# Mutating a nanobody against a BrnT family toxin

The target is a BrnT family toxin from Synechococcales.

Target sequence: MLPLLPFEFEWDDNKCQRTLQDRGFDFGFASQAFSDPEAFRERDTRLEHGEDRVRLYGQIQKKFVVVFYIERQGRLRIISTRRANSREIQAHRQRRTNASDA

Starting nanobody, numbered sequentially along its chain: QVQLVESGGGLVQAGGSLRLSCAASGFTISDQSVHWYRQAPGKEREWVAAIYGGGGSIHYADSVKGRFTISRDNAKNTVYLQMNSLKPEDTAVYYCNVLVRITRTRLAPYWGQGTQVTVSA

Computed backbone of the complex, before any changes:
Amino acid sequence: MLPLLPFEFEWDDNKCQRTLQDRGFDFGFASQAFSDPEAFRERDTRLEHGEDRVRLYGQIQKKFVVVFYIERQGRLRIISTRRANSREIQAHRQRRTNASDA
Amino acid sequence: QVQLVESGGGLVQAGGSLRLSCAASGFTISDQSVHWYRQAPGKEREWVAAIYGGGGSIHYADSVKGRFTISRDNAKNTVYLQMNSLKPEDTAVYYCNVLVRITRTRLAPYWGQGTQVTVSA
Repeated sequence: MLPLLPFEFEWDDNKCQRTLQDRGFDFGFASQAFSDPEAFRERDTRLEHGEDRVRLYGQIQKKFVVVFYIERQGRLRIISTRRANSREIQAHRQRRTNASDA
Repeated sequence: QVQLVESGGGLVQAGGSLRLSCAASGFTISDQSVHWYRQAPGKEREWVAAIYGGGGSIHYADSVKGRFTISRDNAKNTVYLQMNSLKPEDTAVYYCNVLVRITRTRLAPYWGQGTQVTVSA
């Protein structure tokens, strides 16, 4: 599957600054995960929020991250981000291995 | 001012080679993921290759694997696409694309104007 075209990103400044303070990286850094052609997306199909919510699992250099974002009108609003845990990293690697072994 | 300029396109016979360049100004290209796309007449823009920022992992579309090589020259602030064993189906306008910070809270995609590659049978 081909990577998606890059989108315009936006975010709340206060949330981004808190993330930088708490986790050592910000939303600007996290946006690079969208360039990972092996990125995996889980869409939240619950319509109660009135928006398409998505969780992206992606790799940036040697770092694996999870990015929570809202997708609308060709823009991506980053809500939060964190480092992936070991189970998430293993799942990401397994998806790559299965694609290669075919 | 952010600017991307593609160059190196031209007319070449099948089996030939071309080297495309994507030169950046107004930002440091080595910190960014750089993508090559192409668009043939009447077709949608198709992803070709990428080199990611920082560590520089490299990826290719299946249709070009083994024939195209992407690389970066940080001193020249430039990304290259070496295209070998060209086929008529590679005929397209080739674009480079970068995601650039435009404000404290916004990143926007930038594209060059493109360079034409024409491969004759």

All structures here are computed, and each verdict on binding is a prediction drawn from a modeled interface rather than a measurement.

## S33->N, T103->S and L107->A

Together, S33->N in CDR1 and T103->S and L107->A in CDR3 are predicted to stabilize the complex, making this mutant the running best. N33 and S103 graze the target where their predecessors have no steady contact. Like leucine, A107 pairs its backbone with target F9 and rests against target F9 and W11. Elsewhere, binder D31, Q32 and H35 gain hydrogen bonds, while Y52 loses those to the target backbone. This mutant alone cannot show which mutation helps.

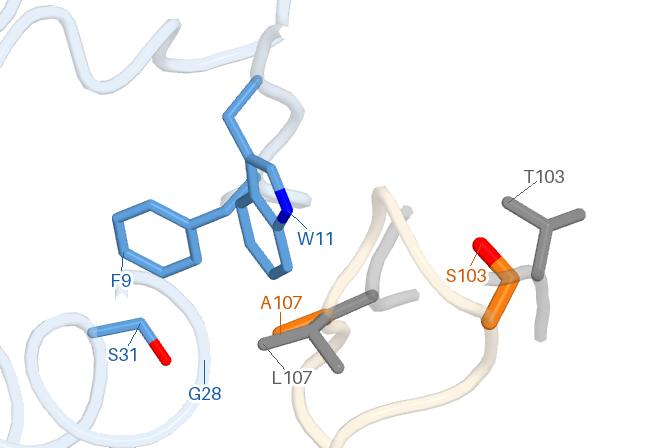
L107->A and T103->S near target F9, W11, G28 and S31, with old side chains in gray, new ones in orange and target residues in blue. Throughout, dashed lines are the polar contacts of just the one model drawn; the text counts only contacts that most of the models share.

## G53->T, L99->F and T105->P

Combining G53->T in CDR2 with L99->F and T105->P in CDR3 is predicted to destabilize the complex severely, and no reliable binding mode emerges. In the running best, G53 skims target Q61, L99 nestles against target F9, S31 and Q32, and T105 pairs its backbone with target W11. Proline lacks an amide hydrogen and could disrupt that pairing, though either other mutation could cause crowding.

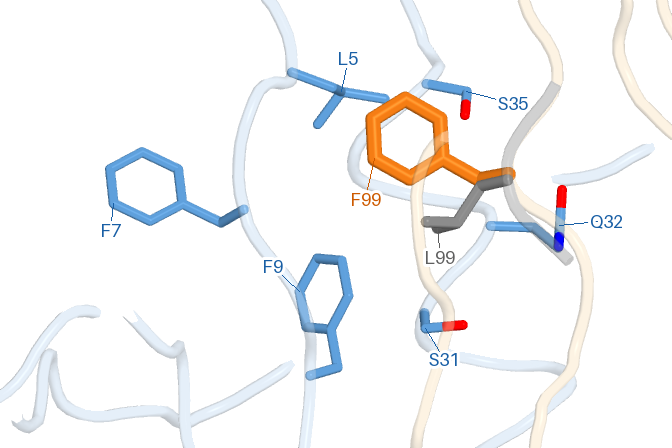
L99->F overlaid on the earlier pose, among target L5, F7, F9, S31, Q32 and S35.

## H35->Y

A large destabilization is predicted for H35->Y in CDR1. The histidine lies against target S35 and hydrogen-bonds to its backbone, whereas the tyrosine mutant cannot be placed with confidence. The longer aromatic side chain may not fit so close to the target.

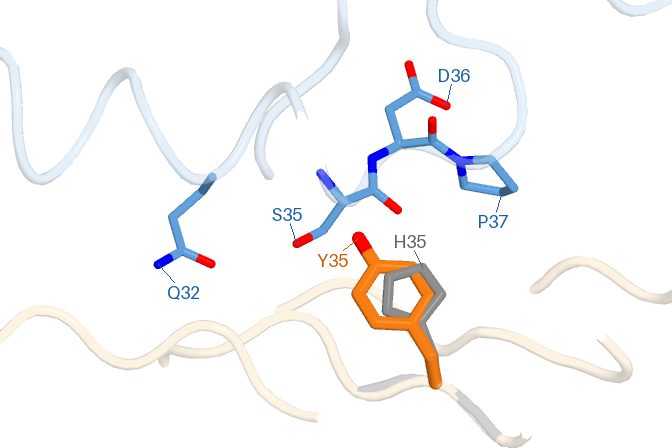
H35->Y superimposed on the earlier pose, beside target Q32, S35, D36 and P37.

## A108->Y

In CDR3, A108->Y is predicted to destabilize the complex. Both side chains lean on target E8, so the ring finds no new partner, and the backbone hydrogen bond between binder D31 and target Q61 disappears. The added bulk may disturb how the other loops sit.

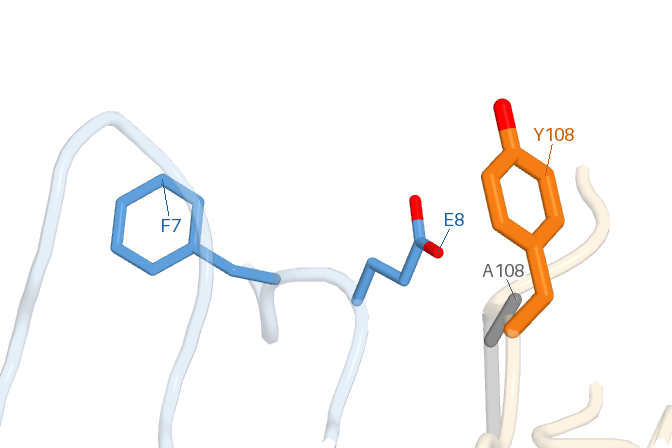
A108->Y next to target F7 and E8.

## Y52->I, A107->V and P109->I

The mutant carrying Y52->I, A107->V and P109->I is predicted to destabilize the complex greatly, leaving its bound arrangement uncertain. Beforehand, Y52 in CDR2 hydrogen-bonds to target D36, A107 meets target F9 and W11, and P109 touches target P6 and F7. Losing the tyrosine hydroxyl or crowding CDR3 with branched side chains could each contribute.

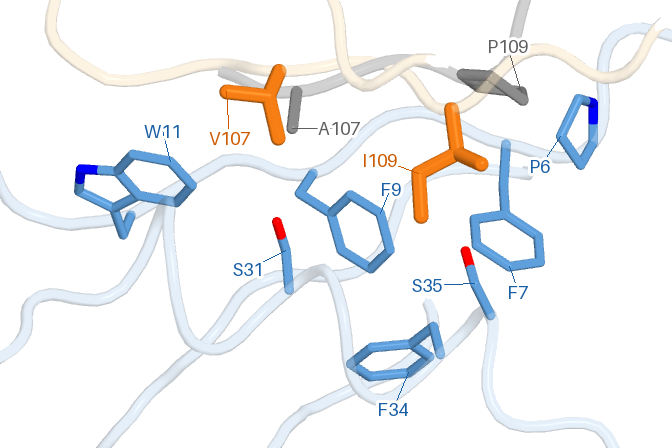
A107->V and P109->I with target P6, F7, F9, W11, S31, F34 and S35.

## L99->I

L99->I is predicted to stabilize the complex and joins the running best. This CDR3 residue keeps target F9 and S31 as neighbors, but exchanges its contact and backbone hydrogen bond with target Q32 for packing against F34 and S35. Binder N33 gains a backbone hydrogen bond to target Q32, and binder Y52 trades packing against target D36 and P37 for Q61. Isoleucine branches nearer the backbone than leucine, a shape that may better suit this partly aromatic patch.

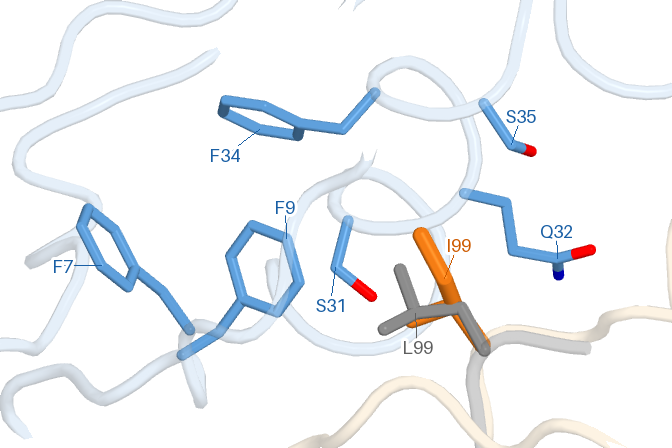
L99->I amid target F7, F9, S31, Q32, F34 and S35.

## N33->P, S103->R and T105->K

With N33->P, S103->R and T105->K, the prediction is strong destabilization, without a trustworthy bound structure. Proline could disturb the backbone hydrogen bond from binder N33 to target Q32. The long cationic side chains could also crowd target W11, which S103 only brushes and T105 lies against. These effects cannot be separated.

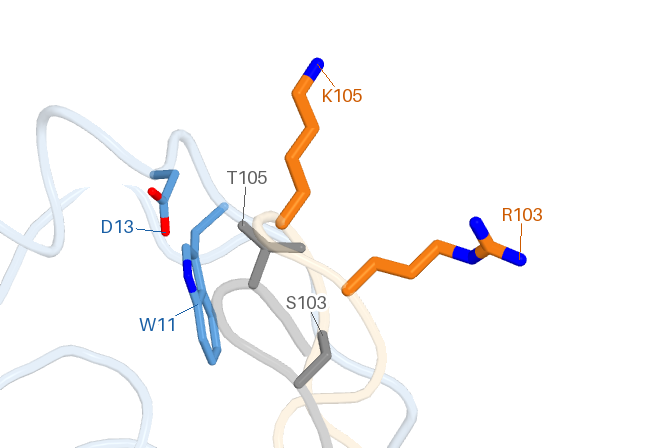
T105->K and S103->R near target W11 and D13.

## P109->R

Late in CDR3, P109->R is predicted to stabilize the complex, and it is carried forward. Proline rests against target L5, P6 and F7. Arginine instead forms a salt bridge with target E8 and a hydrogen bond to the backbone of target F34. Its reach and polar tip appear to outweigh the lost packing, which includes that of binder R106 and A108 against target E10 and E8.

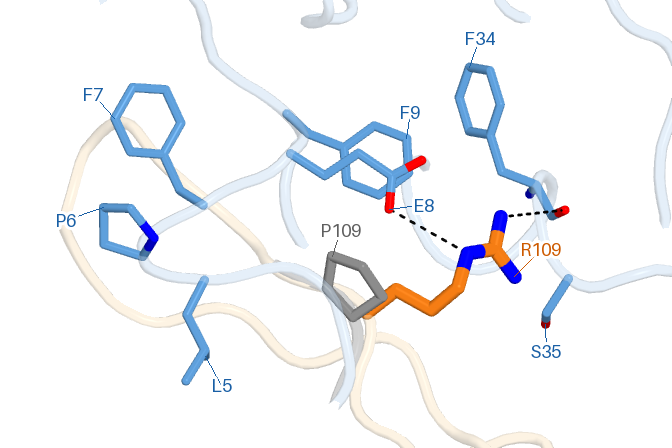
P109->R alongside target L5, P6, F7, E8, F9, F34 and S35.

## N33->Q

N33->Q is predicted to leave stability essentially unchanged, so the running best keeps asparagine. The longer amide lies against target Q32 in place of making a backbone hydrogen bond to it, and binder I99 picks up such a bond. Binder H35 loses its hydrogen bond to target S35. Gains and losses seem to cancel.

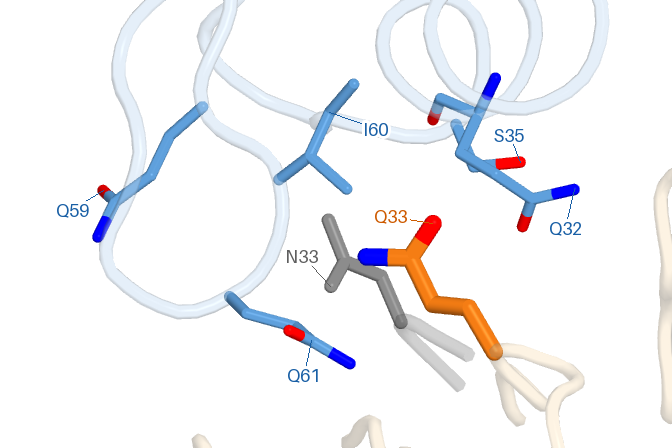
N33->Q facing target Q32, S35, Q59, I60 and Q61.

## G55->D

Stabilization is predicted for G55->D in CDR2, which enters the running best. Glycine makes only glancing contact with target K62, while aspartate hydrogen-bonds to target Q61. The nearby lysine may also favor a negative charge, although no salt bridge appears. Binder I99 regains its backbone hydrogen bond to target Q32, but that also happens with N33->Q, so the new bond to Q61 is the likelier source of the benefit.

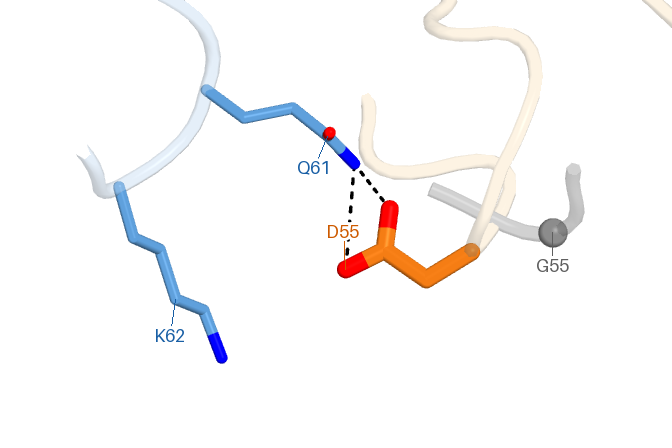
G55->D near target Q61 and K62, with the old binder laid onto the new pose.

## I99->S

I99->S is predicted to destabilize the complex sharply. Isoleucine contacts target F9, S31, Q32 and F34. Serine hydrogen-bonds to S31 and still touches Q32, but leaves both aromatic rings, and the binder shifts. New polar contacts apparently cannot replace the nonpolar packing.

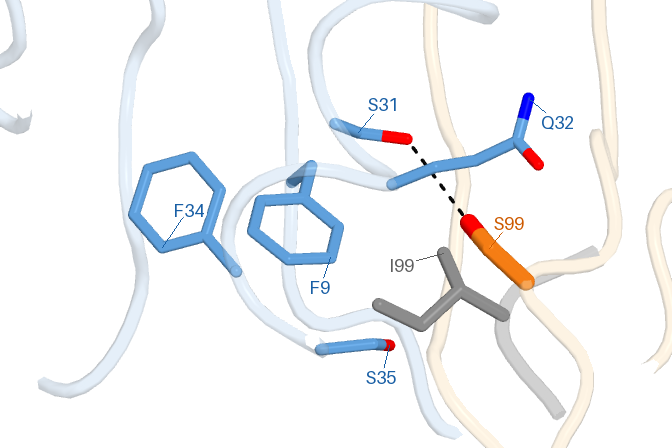
I99->S among target F9, S31, Q32, F34 and S35.

## I99->T

For I99->T, the prediction is a large destabilization. Threonine keeps the branched shape, touches target F9 and S31, and hydrogen-bonds to target S35, but loses target Q32 and F34. As with serine, binder D55 loses its bond to target Q61. Branching alone seems insufficient without hydrophobic bulk.

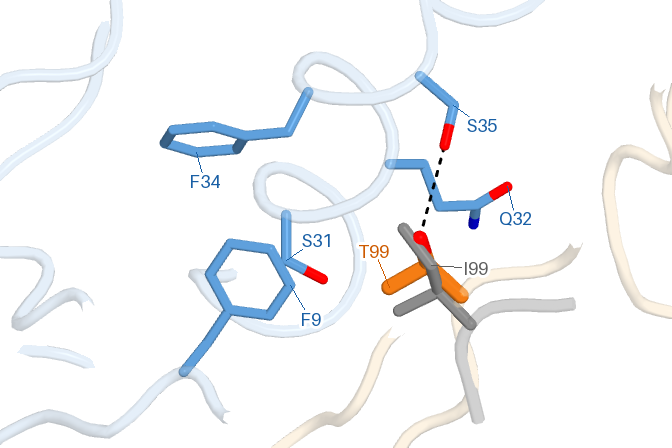
I99->T beside target F9, S31, Q32, F34 and S35.

## R106->E

The CDR3 charge reversal R106->E is predicted to destabilize the complex greatly. Arginine lies along target E10, whereas glutamate contacts target R41 and forms a salt bridge with target R43. Meanwhile, binder I99 loses packing against target Q32 and F34, and D55 loses its bond to target Q61. Repulsion from E10 may redirect the loop, so that a new salt bridge comes at the expense of the wider interface.

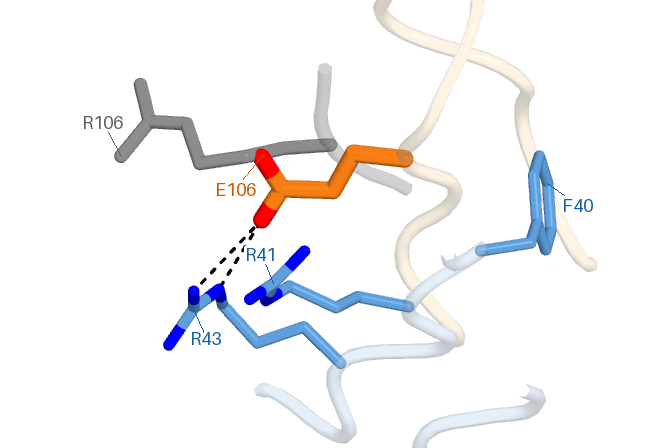
R106->E near target F40, R41 and R43, with the old binder overlaid on the new pose.

## I102->M, T105->S and A107->E

Made together in CDR3, I102->M, T105->S and A107->E are predicted to destabilize the complex severely, and the binder finds no dependable placement. I102 has no steady contact to lose, but T105 and A107 pair with the target backbone at W11 and F9. A carboxylate beside those aromatic residues is a plausible cause, though it is not tested alone.

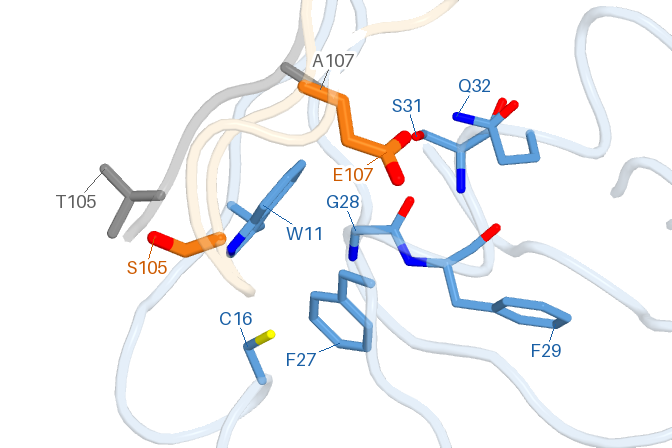
A107->E and T105->S laid onto the earlier pose, near target W11, C16, F27, G28, F29, S31 and Q32.

## R101->L, R106->K and A107->R

Strong destabilization is predicted when R101->L, R106->K and A107->R are combined. The modeled arrangement is too uncertain to reveal new contacts. Leucine cannot keep the salt bridge from R101 to target D26, lysine may alter the contact with target E10, and arginine may be too large beside target F9 and W11.

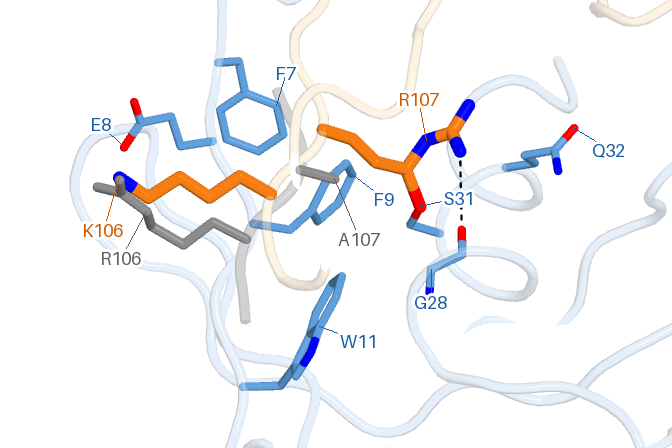
A107->R and R106->K with target F7, E8, F9, W11, G28, S31 and Q32.

## R101->F

On its own, R101->F is predicted to destabilize the complex heavily. The salt bridge from CDR3 to target D26 gives way to ring contacts with target W11 and G28, and binder I99 loses touch with target F34. The charge pair seems more valuable here than extra hydrophobic surface.

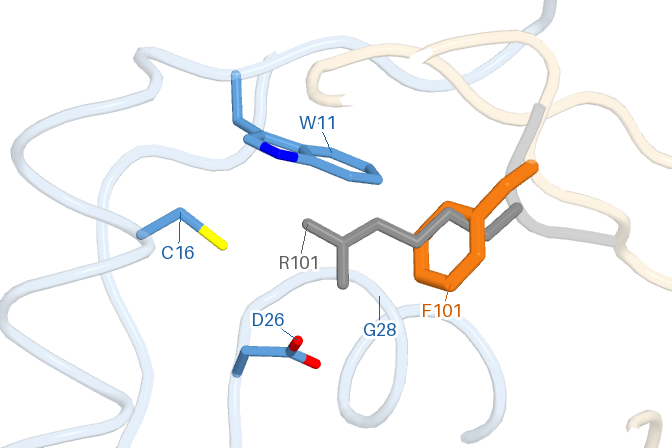
R101->F beside target W11, C16, D26 and G28.

## H35->K

H35->K is predicted to destabilize the complex. Lysine sits against target S35 as histidine does, so the local contacts do not explain the result. Farther away, binder D55 loses its hydrogen bond to target Q61, which may contribute.

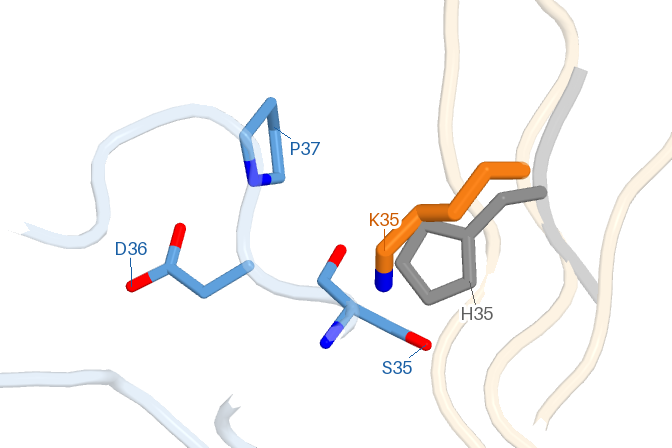
H35->K next to target S35, D36 and P37.

## A107->L

Restoring the starting residue with A107->L is predicted to destabilize the complex greatly. Leucine retains the backbone pairing with target F9 and the contacts with F9 and W11, yet binder I99 loses its hold on target S31 and Q32. The larger side chain probably props CDR3 away from that helix. This single mutation supports a role for alanine in the first mutant's gain, although the background now differs.

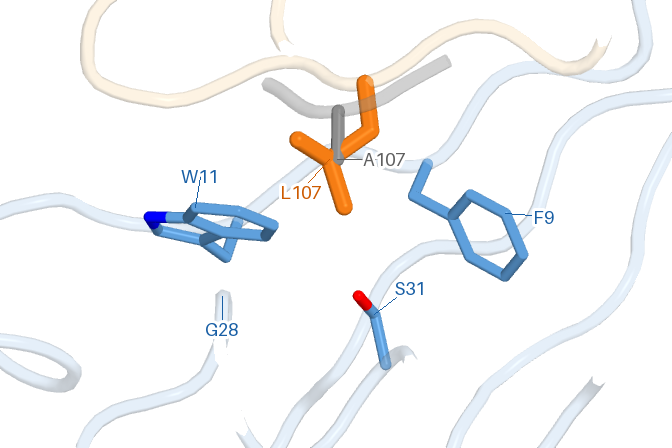
A107->L against target F9, W11, G28 and S31.

## The design with S33->N, G55->D, L99->I, T103->S, L107->A and P109->R

The overall best design carries these six mutations and is predicted to form a far more stable complex than the starting nanobody, with a confidently modeled interface.

Final sequence: QVQLVESGGGLVQAGGSLRLSCAASGFTISDQNVHWYRQAPGKEREWVAAIYGGDGSIHYADSVKGRFTISRDNAKNTVYLQMNSLKPEDTAVYYCNVIVRISRTRAARYWGQGTQVTVSA

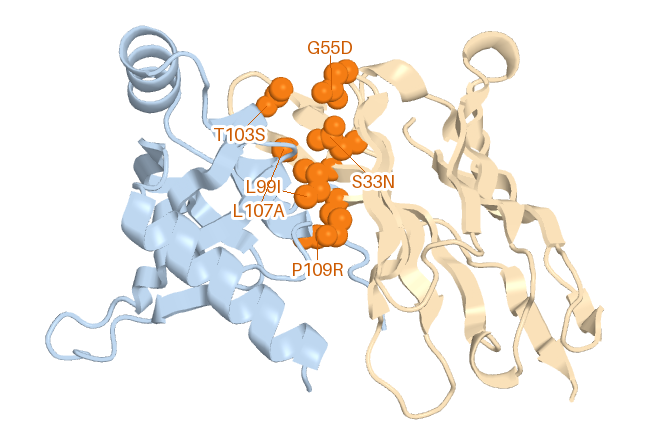
The whole final complex, with the target in pale blue, the binder in pale orange and side chains that differ from the start as orange spheres.

## What this target wants from a binder

The predictions favor a CDR3 that runs closely along the target's F9 to W11 segment, with backbone hydrogen bonds from binder T105 and A107. Position 107 does best small, and position 99 suits a hydrophobic isoleucine reaching target F9 and F34.

Around that core, the models favor arginines. Binder R101 pairs with target D26, R104 pairs with target D13, and R106 lies against target E10. Binder R109 hydrogen-bonds to the backbone of target F34, although its salt bridge to E8 is absent from the final model. In the other loops, the preferences are histidine at 35 against target S35, aspartate at 55 for target Q61, and either asparagine or glutamine at 33 beside target Q32.

The predictions argue against bulk at binder positions 107 and 108, small polar residues at 99, tyrosine or lysine at 35, phenylalanine at 101 and charge reversal at 106. They favor a new contact when it leaves CDR3 closely seated against the target.